Substitutions in a minibinder against sporulation protein YabP

The target was sporulation protein YabP from Clostridiaceae, or possibly one domain of it.

Target sequence: MESKKEMNVEEKKSNLTLQNRKKLQVSGVQEVISFNEEEIILSTSLGGLNIKGQNLKMNKLDVNNGELNITGTINSCIYRSNKKPEKKDTILSRLFR

Starting binder sequence: SIVSEEQAQVFVDILQLSYKRLQQFRAELEAAGGGDEELAADIKRKLRRILRNVDFLERLGNVDDPEIQATFDRVMAKVRAAADALLAQ

Co-folded model of the target and the binder:
């Protein structure tokens, strides 16, 4: 049995490449939500991404390919999950009080 | 402080994307016809965030090239006007 070729080309992709804590390349960027010298918040195909650091500068943006180059000192890169409907665990917690 | 021409071009590109997003937000609100309050609230939060970005950019220093500065200022004004119009609805 021959499986169909599975193409992940259009699957949600977003990559981070960090060199020396100084150069960060982000792909899959959908929107630059907010920015200053200490924090850059992005929407990516894998969810929100909060980048914290010092002297952050956005040096290049390729709007067609969703690529962003950041320089500065990178302290953290934290993905935020997309907001999803939660199960009603909160309701159960209230019942056990 | 002085904004480099390279940074200014990135800011202009971000602002142009924001403007495109504003047109998408308008279409989404029209398609929902007022029946999706969660969508409307989410869009308004995003509009306010775009306006905060414009406020930050307006406080940055000048770009050395006057034509780049003029483009930057014009795009900021365009984005602010569109976001304000959507918030007023």

All structures and effects on binding described here came from computation rather than experiment.

Trial 1 made the substitutions L17F + N53T in the starting binder, the initial baseline. L17, in helix 1, lay against target V63, while N53, in helix 2, hydrogen-bonded to the backbone of target I33 and touched S34 and F35. The pair was expected to reduce affinity greatly. No reliable bound structure emerged, so the effects of the bulkier ring and the branched threonine could not be separated.

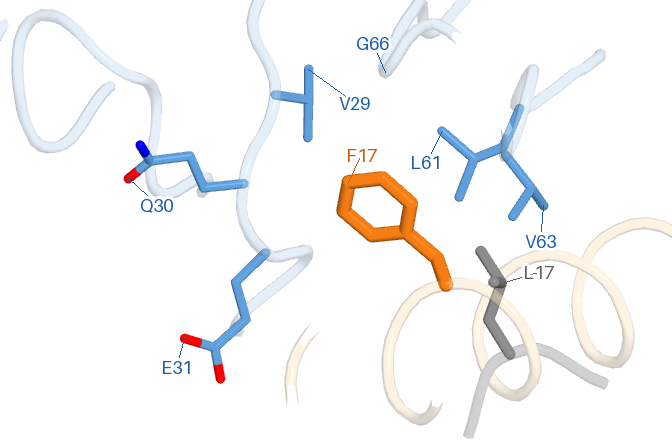
L17F near target V29, Q30, E31, L61 and V63, with the old side chain gray, the new one orange and target residues blue. The close-ups each come from a single predicted structure, whose polar contacts are dashed; the text goes by what most predictions agree on, which may be fewer bonds.

Trial 2 tested V10A in helix 1, where valine rested on the target strand running from M58 to L61. A large reduction in affinity was expected. The complex could not be modelled with confidence, perhaps because alanine was too small to cover this stretch.

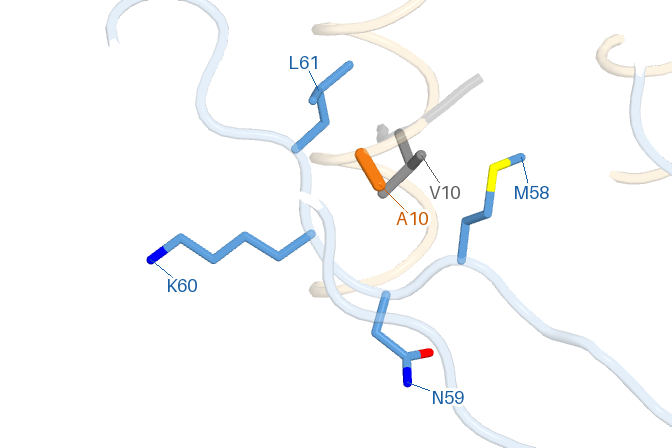
V10A beside target M58, N59, K60 and L61.

Trial 3 combined V10I + I14Y. One turn beyond V10 and its contacts with target M58 to L61, I14 met target V32, F35 and M58. This combination was expected to reduce affinity sharply. The binder had no dependable placement. Both side chains had grown and may have crowded the interface, though either could have been responsible.

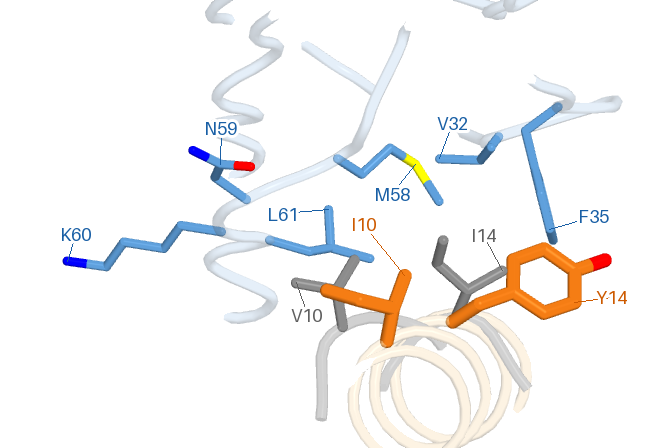
V10I + I14Y with target V32, F35 and M58 to L61.

Trial 4 introduced E37P + F56H in helix 2. The binder's E37 had no lasting target contact, while F56 lay against target F35, N36 and E37. Together they were expected to enhance affinity greatly, and both entered the baseline. P37 stayed off the target, while H56 touched F35 and hydrogen-bonded to its backbone. In helix 1, D13 gained target L61, and L17 exchanged V63 for V29 and Q30, while F11 lost M58 and I14 lost F35. Histidine's ability to both pack and hydrogen-bond plausibly suited an exposed strand, but an indirect effect of proline could not be excluded.

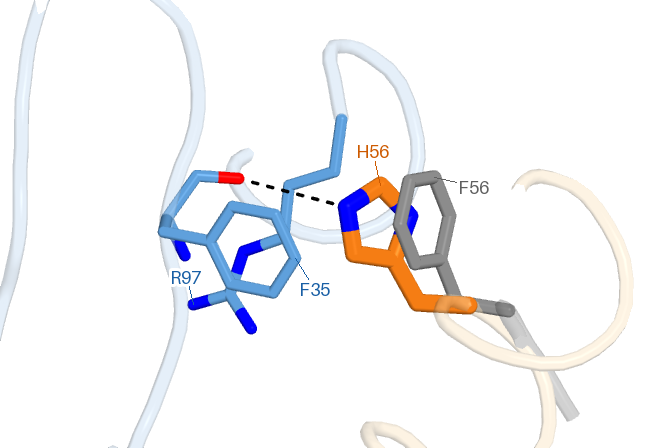
F56H near target F35 and R97, with the old binder overlaid on the new pose.

Trial 5 tested Q16H + L17Y. In the baseline, Q16 grazed target V63, and L17 sat among target V29, Q30, E31 and L61. Affinity was expected to be much reduced. The binder shifted, H16 made no persistent contact, and Y17 kept only E31. The binder's D13 also lost target L61, and I50 lost E31. New contacts from V10, F11 and I14 apparently did not make up for the disrupted packing.

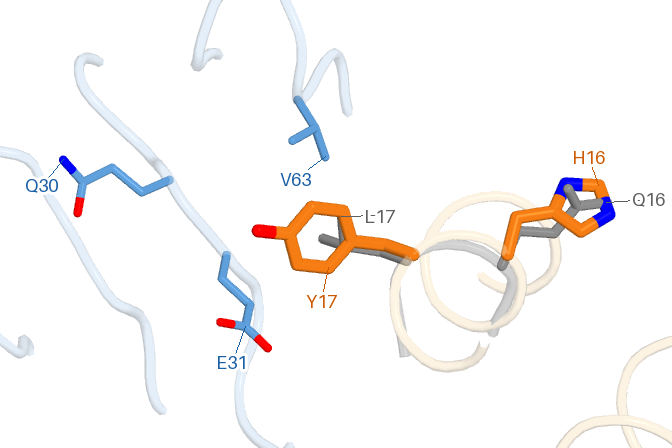
Q16H + L17Y near target Q30, E31 and V63, with the old binder overlaid on the new pose.

Trial 6 paired L17K + L57I, replacing the leucine at the target's V29/L61 patch and a helix 2 leucine that touched target F35. The pair was expected to reduce affinity substantially. The binder again moved, with I57 retaining F35 but K17 touching only E31. A charged side chain probably suited the partly hydrophobic patch poorly, although the branched isoleucine may have contributed.

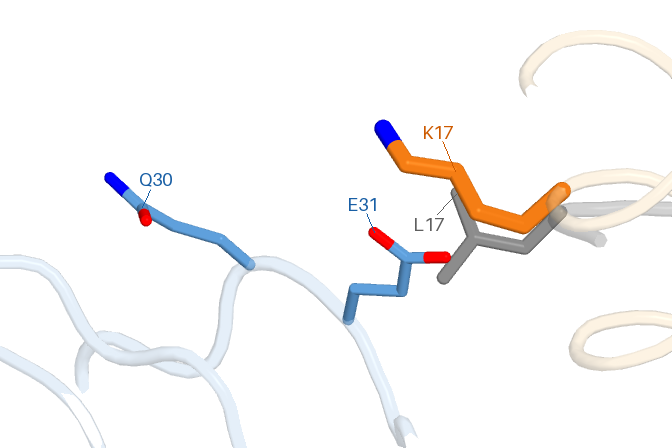
L17K near target Q30 and E31, with the old binder overlaid on the new pose.

Trial 7 examined L17Y alone, changing the residue that contacted target V29, Q30, E31 and L61. It was expected to reduce affinity. Tyrosine retained only E31, and the binder's D13 and I14 both lost target L61, although Q7, V10 and F11 gained contacts. The large ring probably could not occupy leucine's place without disturbing its neighbours.

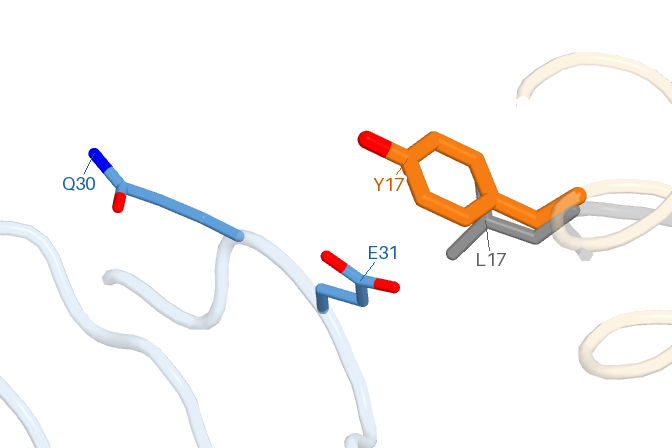
L17Y near target Q30 and E31, with the old binder overlaid on the new pose.

Trial 8 made the substitution N53L. In this baseline, the asparagine hydrogen-bonded to the backbone of target V32. The change was expected to enhance affinity and was carried forward. Leucine gave up the hydrogen bond and settled against target F35, suggesting that covering the aromatic ring was worth more here than the polar contact.

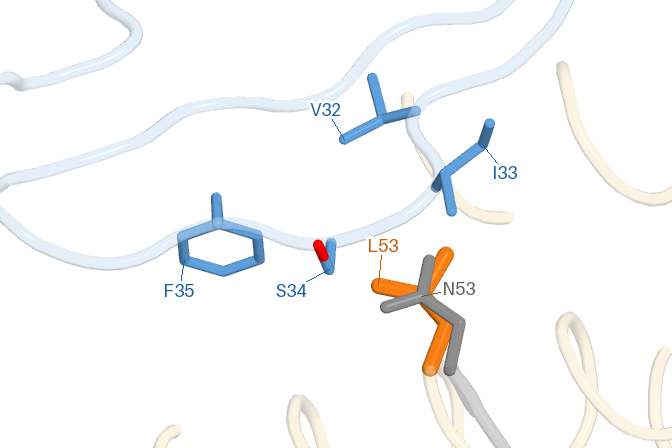
N53L alongside target V32, I33, S34 and F35.

Trial 9 combined L17D + E38D. L17 occupied the target's V29/L61 patch, and E38, in helix 2, formed a salt bridge with target K84. A severe reduction in affinity was expected. No trustworthy complex was obtained. Aspartate at 17 would replace hydrophobic packing with a negative charge near target E31, while the shorter acid at 38 might not reach K84, and either could have mattered.

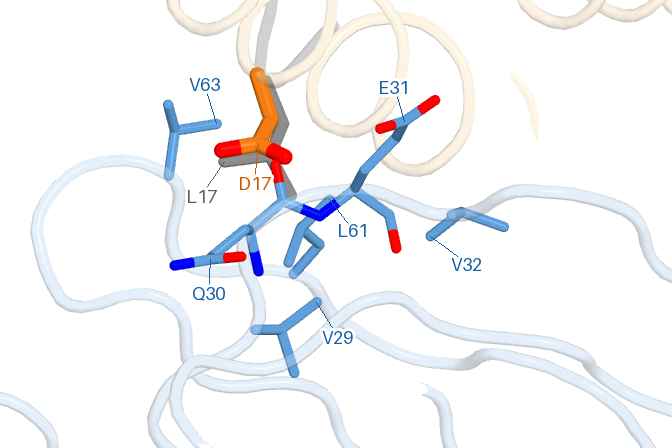
L17D near target V29, Q30, E31, L61 and V63, with the variant overlaid on the earlier pose.

Trial 10 tested R45E + L60M in helix 2, where R45 had no consistent target contact and L60 touched target F35. Affinity was expected to stay about the same, and the baseline was kept. E45 remained off the target, and M60 still met F35, consistent with one flexible hydrophobic side chain standing in for another.

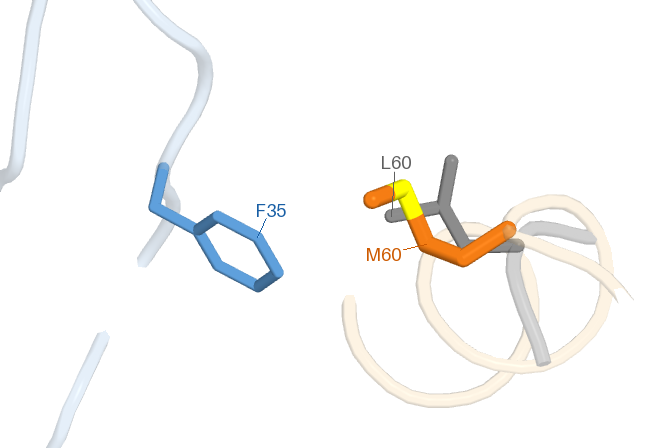
L60M beside target F35.

Trial 11 introduced Q7L + L17Q. Q7, early in helix 1, hydrogen-bonded to the backbone of target M58, and L17 contacted target V29, Q30, E31 and L61. The pair was expected to reduce affinity greatly. The binding mode became uncertain. Leucine could not supply the hydrogen bond at 7 and glutamine made position 17 polar, so both were plausible causes.

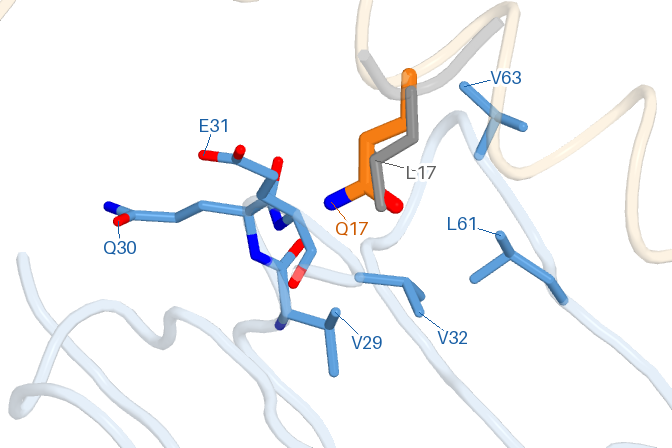
L17Q near target V29, Q30, E31, L61 and V63, with the variant overlaid on the earlier pose.

Trial 12 tested R21Q in helix 1, where arginine lay against target Q30 and formed a salt bridge with E31. Little change in affinity was expected, and the baseline stood. Glutamine only brushed those residues. The salt bridge thus seemed dispensable, as exposed charge pairs often are when water competes for them.

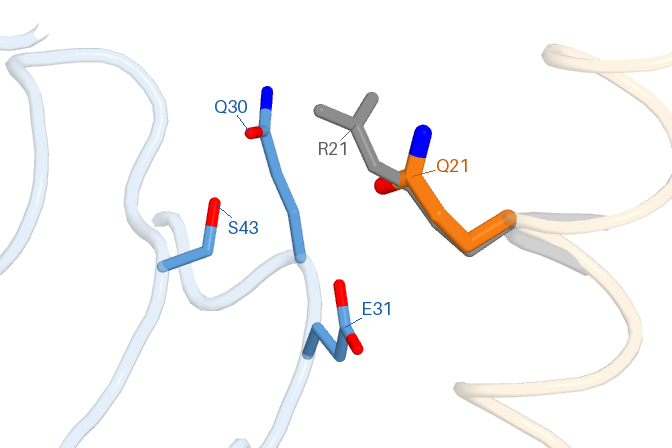
R21Q near target Q30, E31 and S43.

Trial 13 returned to L17Y, now in the baseline containing L53, with L17 still contacting target V29, Q30, E31 and L61. It was expected to reduce affinity by a wide margin. Tyrosine hydrogen-bonded to the backbones of target V29 and Q30 and touched Q30 and V63, but did not reach L61. The binder's D13 lost target V63, and I50 lost E31. The added hydrogen bonds apparently could not replace leucine's fit.

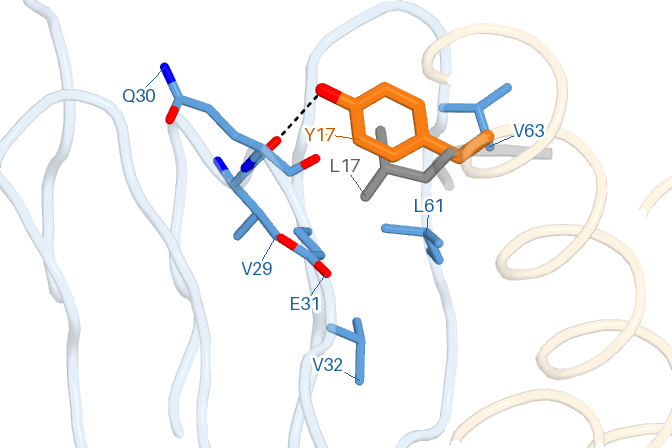
L17Y among target V29, Q30, E31, V32, L61 and V63.

Trial 14 made the substitution K20A, shortening a helix 1 lysine that skimmed target loop residues V63 and N64. Affinity was expected to remain similar, so it was not adopted. Alanine made no steady contact, suggesting that the lysine had contributed little.

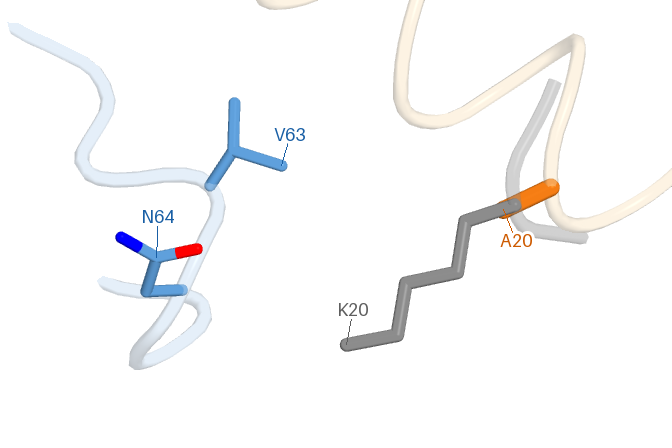
K20A near target V63 and N64.

Trial 15 tested Q16K, where glutamine made marginal contact with target V63. No appreciable change in affinity was expected, and Q16 was retained. Lysine lay more fully against V63, but this peripheral contact seemed to add little.

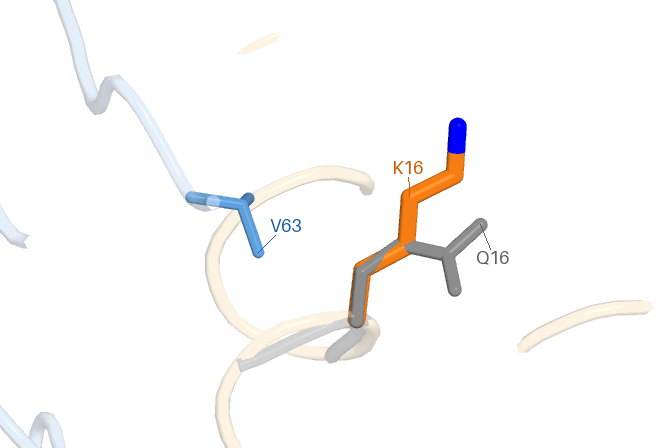
Q16K beside target V63.

Trial 16 applied L53Q to the leucine resting on target F35. It was expected to leave affinity roughly unchanged, and L53 stayed. Glutamine kept the F35 contact and hydrogen-bonded to the backbone of target V32, while the binder's R21 lost its salt bridge and H56 its hydrogen bond. These changes may have offset one another. Reaching F35 appeared to matter more than being strictly hydrophobic.

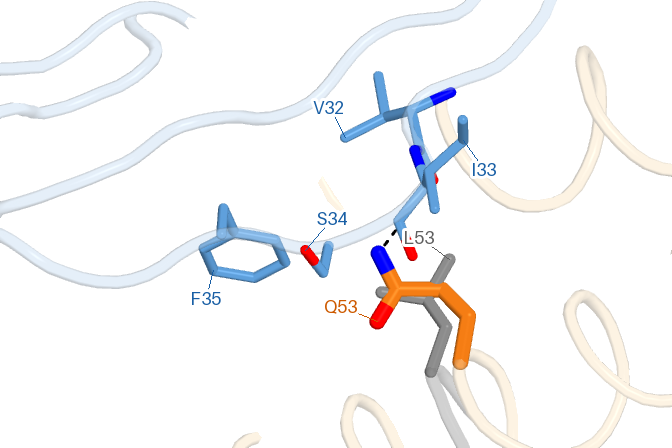
L53Q alongside target V32, I33, S34 and F35.

Trial 17 tested V54T at a helix 2 position with no sustained target contact. Affinity was expected to be essentially unaffected, and the baseline remained. Threonine also stayed off the target, and its similar shape probably caused little disturbance.

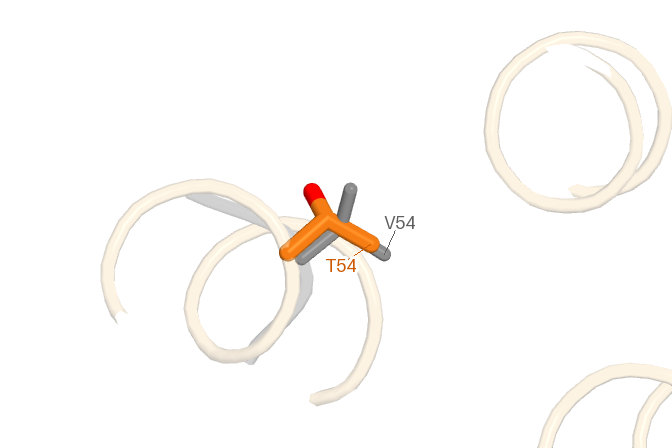
V54T, with no target residue close enough to be drawn.

Trial 18 combined V10I + L17F. V10 touched target M58 and N59, and L17 touched target V29, Q30, E31 and L61. A large reduction in affinity was expected. I10 contacted N59 and K60, while F17 exchanged E31 for V63. The binder's I14 gained target F35, and I50 lost E31. Much of the packing survived, so the contacts did not explain the size of the loss or show which substitution caused it.

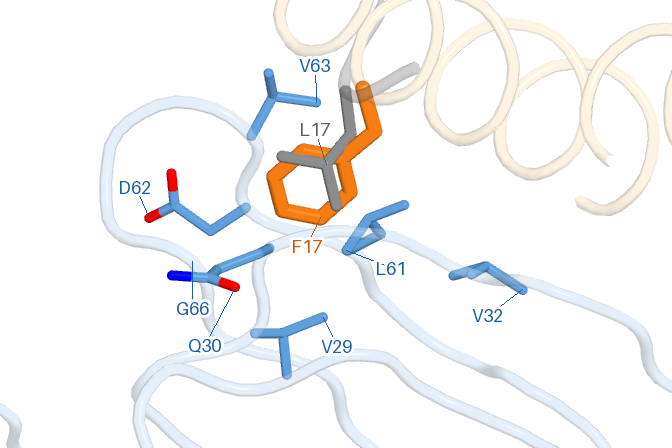
L17F among target V29, Q30, V32, L61, D62 and V63.

Trial 19 tested F11Y + R45Y. F11, in helix 1, lay against target F35, while R45 had no regular target contact. The pair was expected to leave affinity much as it was and was not adopted. Y11 preserved the F35 contact and Y45 stayed clear, suggesting room for a hydroxyl on the ring at 11.

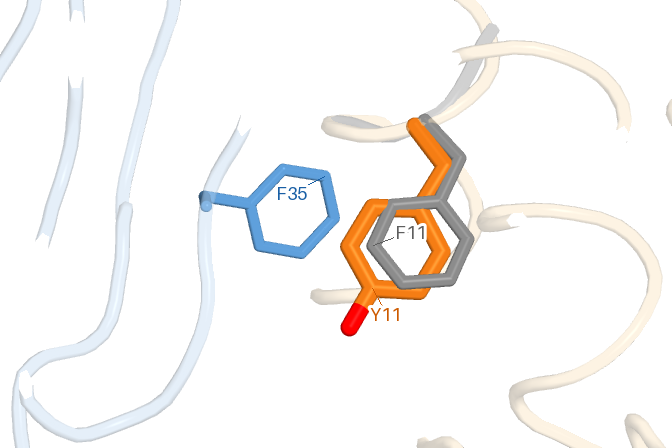
F11Y beside target F35.

The best design overall was therefore the one from trial 8, carrying E37P + F56H + N53L. Its interface was modelled with confidence, and it was expected to enhance affinity greatly over the starting binder.

Final binder sequence: SIVSEEQAQVFVDILQLSYKRLQQFRAELEAAGGGDPELAADIKRKLRRILRLVDHLERLGNVDDPEIQATFDRVMAKVRAAADALLAQ

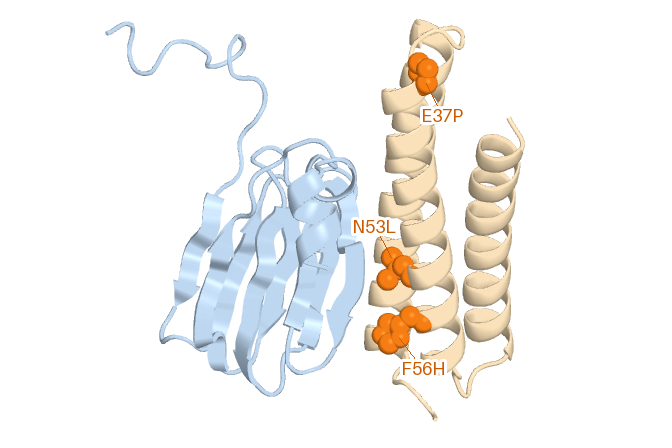
The final complex, with the target pale blue, the binder pale orange and side chains that differ from the start as orange spheres.

The predictions favored a binder that covered two target regions with closely fitting side chains. Along target V29 to V32 and M58 to L61, helix 1 presented the aliphatic V10, I14 and L17. Every variant that altered one of these was expected to reduce affinity, although only V10A and L17Y were tested alone. The changes to avoid were thus shrinking position 10, enlarging 17 to tyrosine and, less certainly, enlarging 10 or 14 or placing other aromatic, polar or charged residues at 17.

Around target F35, the predictions favored an aromatic residue at binder position 11, leucine or glutamine at 53, leucine at 57 and leucine or methionine at 60. Histidine, able to bond to the F35 backbone, was favored at 56, though it was only tested together with P37. Binder Q7, E38 and R49 supplied polar contacts to the target's M58 backbone, K84 and E31, respectively, but their individual value was not established. Binder positions 16, 20, 21, 45 and 54 each accepted a substitution with little change in predicted affinity.